# Side-chain swaps in a minibinder against a MIP18 family-like protein

The binder covers a surface made mostly of loops, with a few helical residues alongside, on a MIP18 family-like domain-containing protein from Lactobacillaceae. It is a 66-residue minibinder that meets this surface with two helices. All complexes described here are models, and every binding outcome is a prediction drawn from them, with nothing measured.

Target sequence: MTDFKTTGMAALSQVIDPELGVDIVSLGLIYDVTNDAQGHCVVTMTLTMMGCPLTDILSNRIVTTMKAVAGVEDVAINLVWSPAWSIARMSREARVMLGV

Starting binder sequence: SAIARLIADYQAQVRMYERHYRAHERERDTTTSRGVRREAEGMMKIVRMKMAKLREEFERKLRALQ

Structure prediction before any mutation:
Amino acid sequence: MTDFKTTGMAALSQVIDPELGVDIVSLGLIYDVTNDAQGHCVVTMTLTMMGCPLTDILSNRIVTTMKAVAGVEDVAINLVWSPAWSIARMSREARVMLGV
Amino acid sequence: SAIARLIADYQAQVRMYERHYRAHERERDTTTSRGVRREAEGMMKIVRMKMAKLREEFERKLRALQ
């Protein structure tokens, strides 16, 4: 059996940051993903820096992606700034791709 | 006008990224930690990538209005 977090993270790895060209899971932007018994999904996430103009674009792509997951009826984005994002949150492969 | 709004929005976003760049630059130049310095340098690279993409998008939008 696969828990919802594993399924949700796999789905979210399809979402590409259009400025960096790397999926948002490999960038370390997704802190948690949950779905309750009524299908209320919450994606807890951050961005690489405050004021980024991509917030709406990424939010819309995340909602669309997660609504296609079985058992998800609606999706809320919980955008947080603590803990702060850092390069250390990226996968090794993503760091190599971006040269950081 | 549409062009004036496009330019103003672009300039505001550039100023935002420049503030992030300068903050990381200060951290790079003042820290005694090799790890913190490497993080700051990496962040400066990320800001540069984002600014390059912002400029490309601005130029595309400007061409579409002319």
């Amino acid at each position: 059996m696969t828990d919802f977090k594993t399924t949700g993270m796999a789905a979210l790895s399809q979402v590409i940051d259009p400025e960096l060209g790397v999926d948002i899971v490999s960038l370390g932007l997704i802190y948690d993903v949950t779905n309750d018994a009524q299908g209320h999904c919450v994606v807890t996430m951050t961005l690489t820096m405050m004021g980024c103009p991509l917030t709406d674009i990424l939010s819309n792509r995340i909602v669309t992606t997660m609504k296609a997951v079985a058992g998800v009826e609606d999706v809320a984005i919980n955008l947080v700034w603590s803990p702060a994002w850092s390069i250390a949150r990226m996968s090794r492969e993503a760091r190599v791709m971006l040269g950081v | 006008s549409a062009i004036a709004r496009l330019i103003a929005d672009y300039q505001a976003q550039v100023r935002m990224y420049e503030r992030h760049y300068r903050a990381h630059e200060r951290e790079r130049d003042t820290t005694t930690s090799r790890g913190v310095r490497r993080e700051a340098e990496g962040m400066m690279k990320i800001v540069r990538m984002k600014m390059a993409k912002l400029r490309e998008e601005f130029e595309r939008k400007l061409r579409a209005l002319q």

Helix 1 of the binder lies along the target loop from M49 to P53. Helix 2 runs from target I87 and V100 toward target L20 and E19. Each round makes several swaps in the template, meaning the best binder up to that point, and is judged against it.

## Contacts across both helices

Round 1, Q13Y+E39A+V47P+M49R, is computed to be strongly unfavorable. In the template, binder Q13 on helix 1 touches target P53. On helix 2, E39 meets target I87, V47 meets target M49, and the binder's own M49 rests against target L20 and L98. The variant has no reliable placement. A mid-helix proline and a charge beside two leucines are both plausible causes.

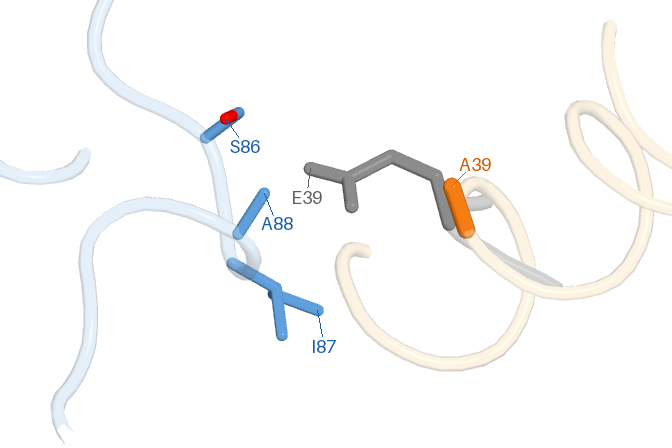
E39A near target S86, I87 and A88, overlaid on the template's pose, with the old side chain gray, the new one orange and target residues blue. In every panel, a dashed line is a polar contact in that particular model; the discussion ignores those that don't recur across predictions.

In round 2, H20N+K53N is predicted to be unfavorable. Binder N20, on helix 1, still touches target M49 but lacks the histidine's hydrogen bond to the backbone of target M50, perhaps because it is too short. Binder N53, on helix 2, stays against target E19 without the lysine's complementary charge. Binder Y17 also loses target P53, and binder V47 loses target M49.

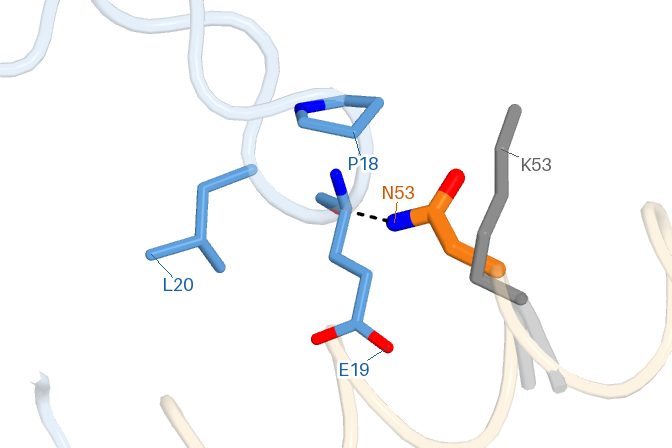
K53N beside target P18, E19 and L20.

H20V+E39N, in round 3, is also computed to be unfavorable. Valine at binder position 20 touches target M49, but its side chain cannot hydrogen-bond to target M50. Binder N39 keeps the bond to the backbone of target I87 while giving up the packing there, and binder M16 leaves target G51. Any of these losses could contribute.

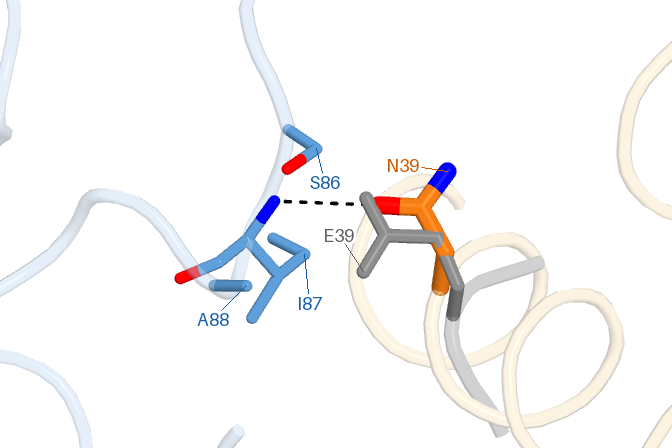
E39N beside target S86, I87 and A88.

## The region around target E19

Round 4 makes K45R+K50E on helix 2, with a strongly unfavorable computed result. In the template, binder K45 bonds to the backbone of target G99 and touches target V100. Binder K50 forms a salt bridge with target E19 and lies against target L20, T48 and M49. The variant cannot be placed with confidence, possibly because E50 and target E19 repel each other.

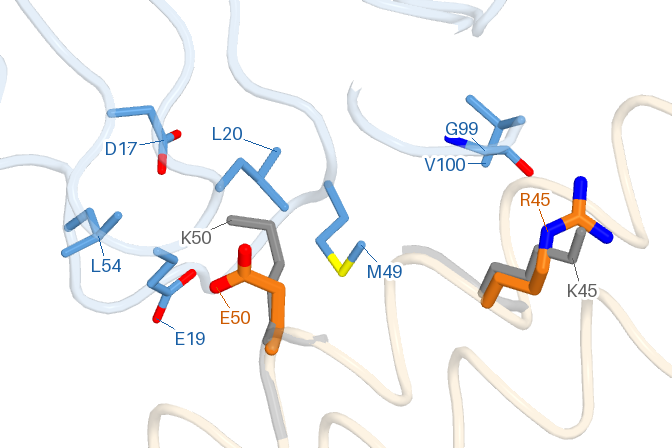
K50E and K45R overlaid on the template's pose, with target D17, E19, L20, G99 and V100.

For round 5, Y17F+E57R is computed to be favorable. On helix 1, binder F17 keeps the ring's contacts with target M49 and P53 but drops the tyrosine's hydrogen bond to target E19. On helix 2, where E57 had no lasting contact, R57 forms a salt bridge with target E19 and touches target L54. Turning an acid into a base near E19 is a likely benefit, though neither swap is tested alone. This variant becomes the template.

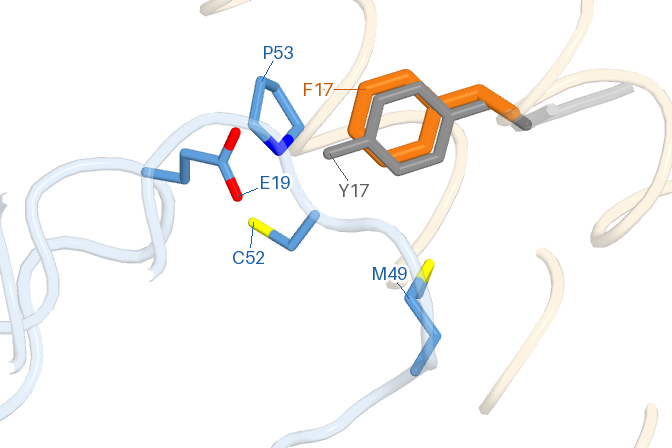
Y17F among target E19, M49, C52 and P53.

E18N+K50V, in round 6, is computed to be roughly neutral, and the template stands. Binder position 18, on helix 1, stays clear of the target with either residue. Of the lysine's partners, binder V50 keeps only target L20. Binder E39 trades its bond to the backbone of target I87 for one to target S86, while binder M43 gains target S86 and binder I46 gains target W85. The salt bridge from position 50 thus appears dispensable with R57 present.

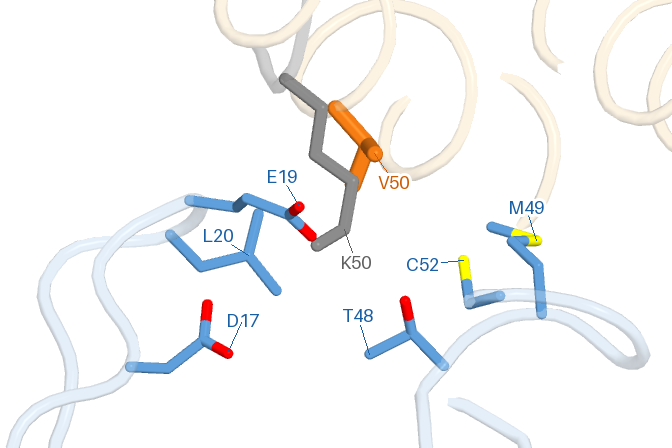
K50V near target E19, L20, T48 and M49.

Round 7, K50A+R57D, is predicted to be highly unfavorable. It removes both of the binder's salt bridges to target E19, puts an acid in place of one, and leaves little side chain at position 50 to meet target L20. These changes may together explain why no dependable complex emerges.

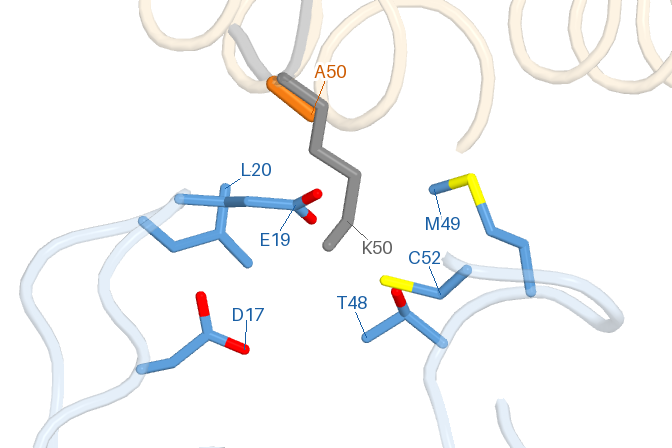
K50A near target E19, L20, T48 and M49.

## The target's leucines and flanking loops

In round 8, Q13H+M49Q is computed to be strongly unfavorable. Binder Q13 had touched target P53, and binder M49 had covered target L20 and L98. The models settle on no clear arrangement. A polar amide may suit those leucines poorly, but the histidine could also be responsible.

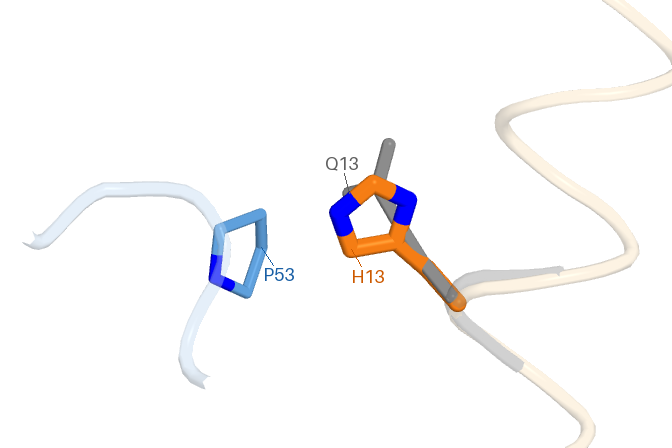
Q13H overlaid on the template's pose, beside target P53.

The prediction for round 9, E39D+K53E, is markedly unfavorable, with no trustworthy placement. Aspartate shortens a binder side chain that reached target S86 and I87. Glutamate at binder position 53 brings a negative charge to a site touching target E19, where repulsion would be expected.

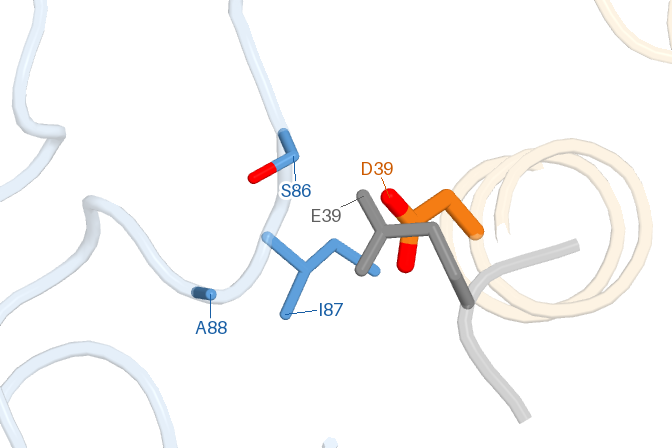
E39D beside target S86, I87 and A88.

Round 10, H20F+K50R, is computed to make little difference and is not carried forward. Binder F20 touches target M49 but loses the contact and hydrogen bond with target M50. Binder R50 forms salt bridges with target D17 and E19, bonds to target T48 and still touches target L20. Both R50 and binder V47 lose contact with target M49. The gains and losses may cancel.

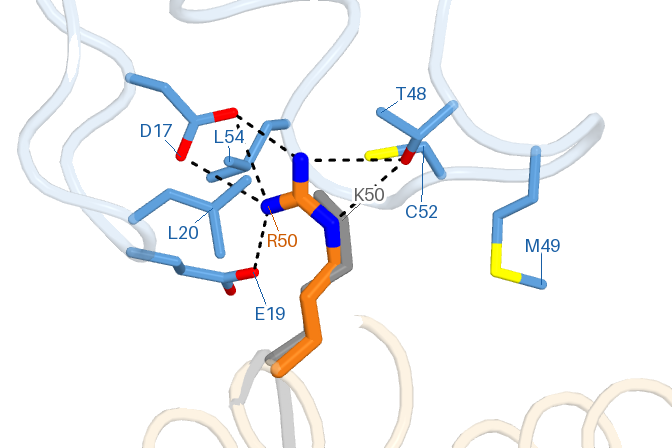
R50, from the K50R swap, among target D17, E19, L20 and T48.

E39M+M49L, in round 11, is computed to be very unfavorable and yields no convincing complex. Binder M39 cannot repeat the glutamate's bond to the backbone of target I87, although round 6 loses that bond at no evident cost. Binder L49 remains nonpolar, but may fit target L20 and L98 less well than the longer, flexible methionine. The contacts do not settle the cause.

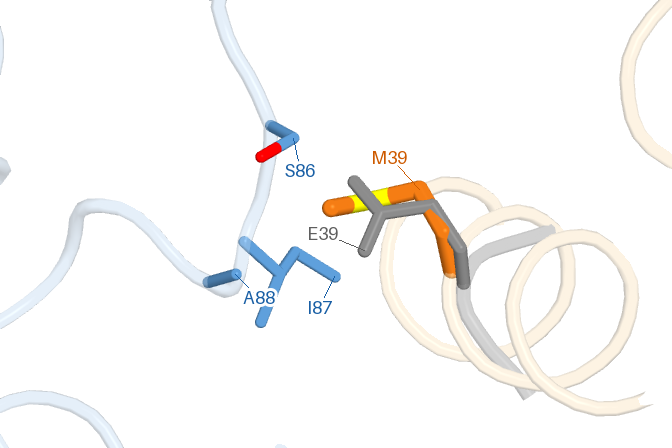
E39M overlaid on the template's pose, near target S86, I87 and A88.

## The face of helix 2

Round 12 combines K50R+K53E and is computed to be strongly unfavorable. Both template lysines touch target E19, and the variant has no secure position on the target. Since R50 is tolerated in round 10, suspicion falls on the acid at binder position 53, which round 9 shares.

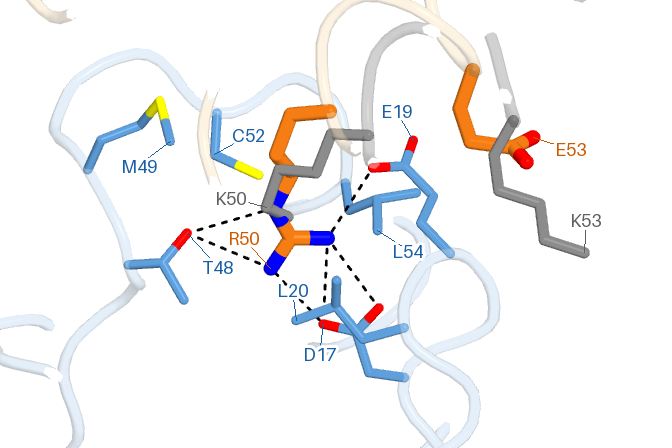
K50R and K53E near target D17, E19 and L20.

In round 13, I46Y+V47Y+M49D+R57W gives a sharply unfavorable prediction, again without a reliable complex. Bulky rings replace binder I46, against target L20, and binder V47, against target M49. An acid replaces the methionine facing target L20 and L98, and tryptophan removes the salt bridge from binder R57 to target E19. Crowding and mismatched charge are both possible.

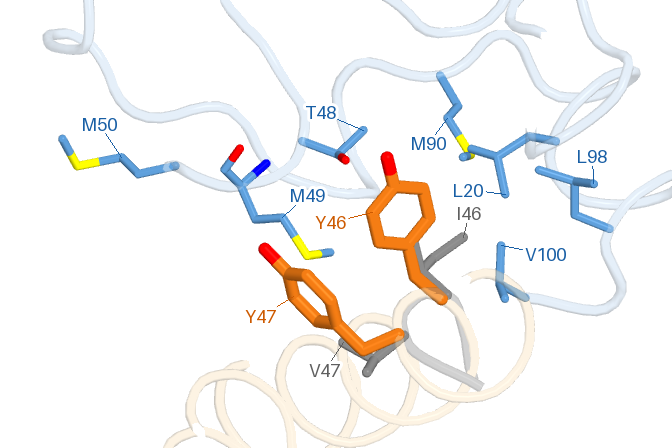
I46Y and V47Y overlaid on the template's pose, near target L20, M49, L98 and V100.

Round 14, E39V+I46Y, is computed to be highly unfavorable, and its placement is uncertain. Valine removes the polar group that binder E39 presented to target S86 and I87. Tyrosine at binder position 46, shared with round 13, may be too large for the space beside target L20.

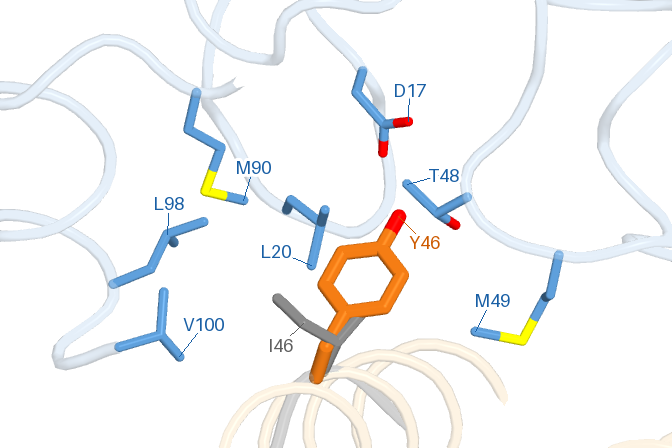
I46Y overlaid on the template's pose, near target L20, M90, L98 and V100.

## Around target M49, M50 and G51

A12Y+V47L+K50V+L54N, in round 15, is computed to be favorable. On helix 1, binder Y12 reaches target G51, where alanine had no stable contact. On helix 2, L47 keeps the contact with target M49, and V50 lies against target L20 and T48 without the lysine's salt bridge. Binder N54 grazes target E19, M49 and C52, whereas the leucine made no lasting contact.

Elsewhere, binder M16 gains target M50, M43 gains target S86, and I46 gains target W85. Binder H20 and E39 lose their bonds to the target backbone, and E39 also leaves target S86. Broader packing may outweigh these losses, but no single swap can be credited. All four enter the template.

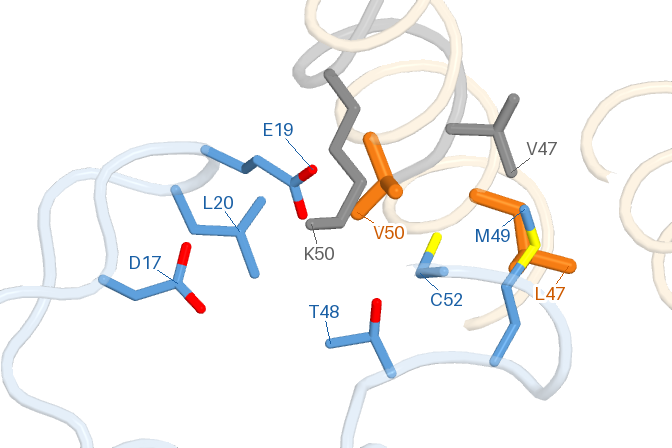
K50V and V47L among target E19, L20, T48 and M49.

Round 16, E18N+H20Q, is computed to be strongly favorable. Binder H20 only brushes target M49 and M50 in the template, whereas Q20 lies against target M50 and hydrogen-bonds to its backbone. Binder V50 also gains target E19 and M49. N18 remains away from the target, so the glutamine is the likelier contributor, though it is not isolated. Its amide reaches farther than asparagine's and offers a donor that valine and phenylalanine lack. Both swaps are kept.

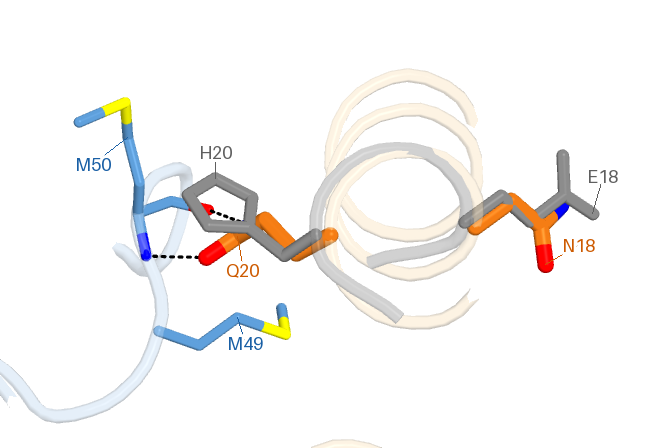
H20Q and E18N, shown with target M49 and M50.

In round 17, M16V+F17Y+E39H+K53R is predicted to be strongly unfavorable, with no dependable placement. Valine shortens binder M16, which spans target M50 and G51, and tyrosine restores a hydroxyl to the ring against target M49. Histidine alters the contact with target I87, and arginine enlarges the base beside target E19. The lost methionine may matter, but the contacts single out no cause.

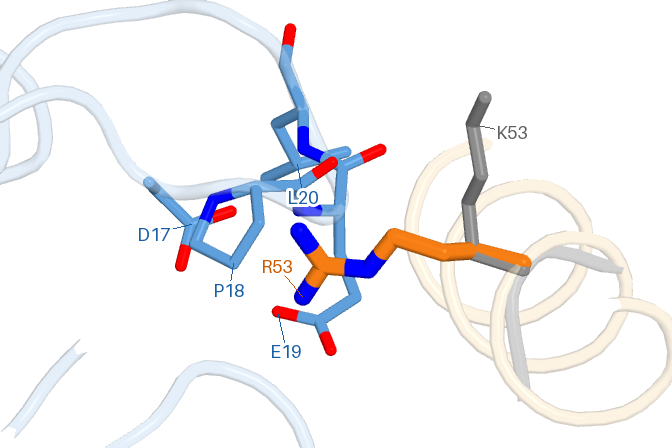
K53R overlaid on the template's pose, near target D17, P18, E19 and L20.

## The resulting interface

The best design is that of round 16, which carries A12Y+Y17F+E18N+H20Q+V47L+K50V+L54N+E57R. It is computed to be far more favorable than the starting binder, and its interface is modeled with confidence.

Final binder sequence: SAIARLIADYQYQVRMFNRQYRAHERERDTTTSRGVRREAEGMMKILRMVMAKNRERFERKLRALQ

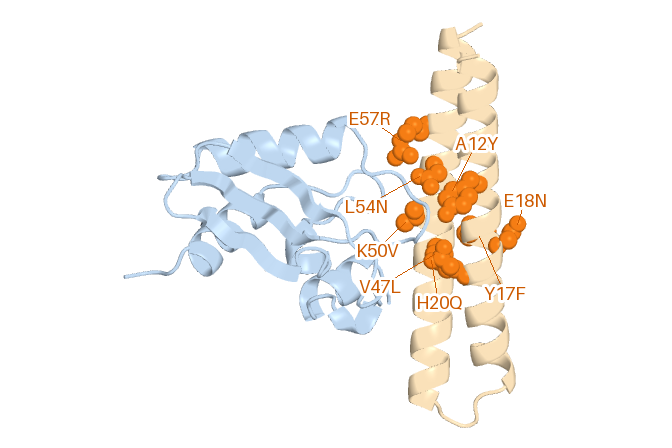
The whole final complex, with the target pale blue, the binder pale orange and side chains that differ from the start as orange spheres.

The predictions favor broad, largely nonpolar coverage of the target loop from M49 to G51, supplied by binder Y12, M16, F17, L47 and M51. They also favor glutamine at binder position 20, bonded to the backbone of target M50. Binder I46, M49 and V50 cover target L20 with nonpolar side chains, although position 50 also accepts lysine or arginine. Near target E19, the models prefer positive charge, here binder K53 and R57. Binder E39 and M43 meet the target stretch from W85 to I87, and binder K45 bonds to the backbone of target L98 and G99.

The predictions disfavor acids at binder positions 50, 53 and 57, tyrosine at 46 and proline at 47. Every variant that replaces binder E39 or M49 also fares worse, so both are best retained. Because swaps always come in groups, these preferences for individual positions remain inferences.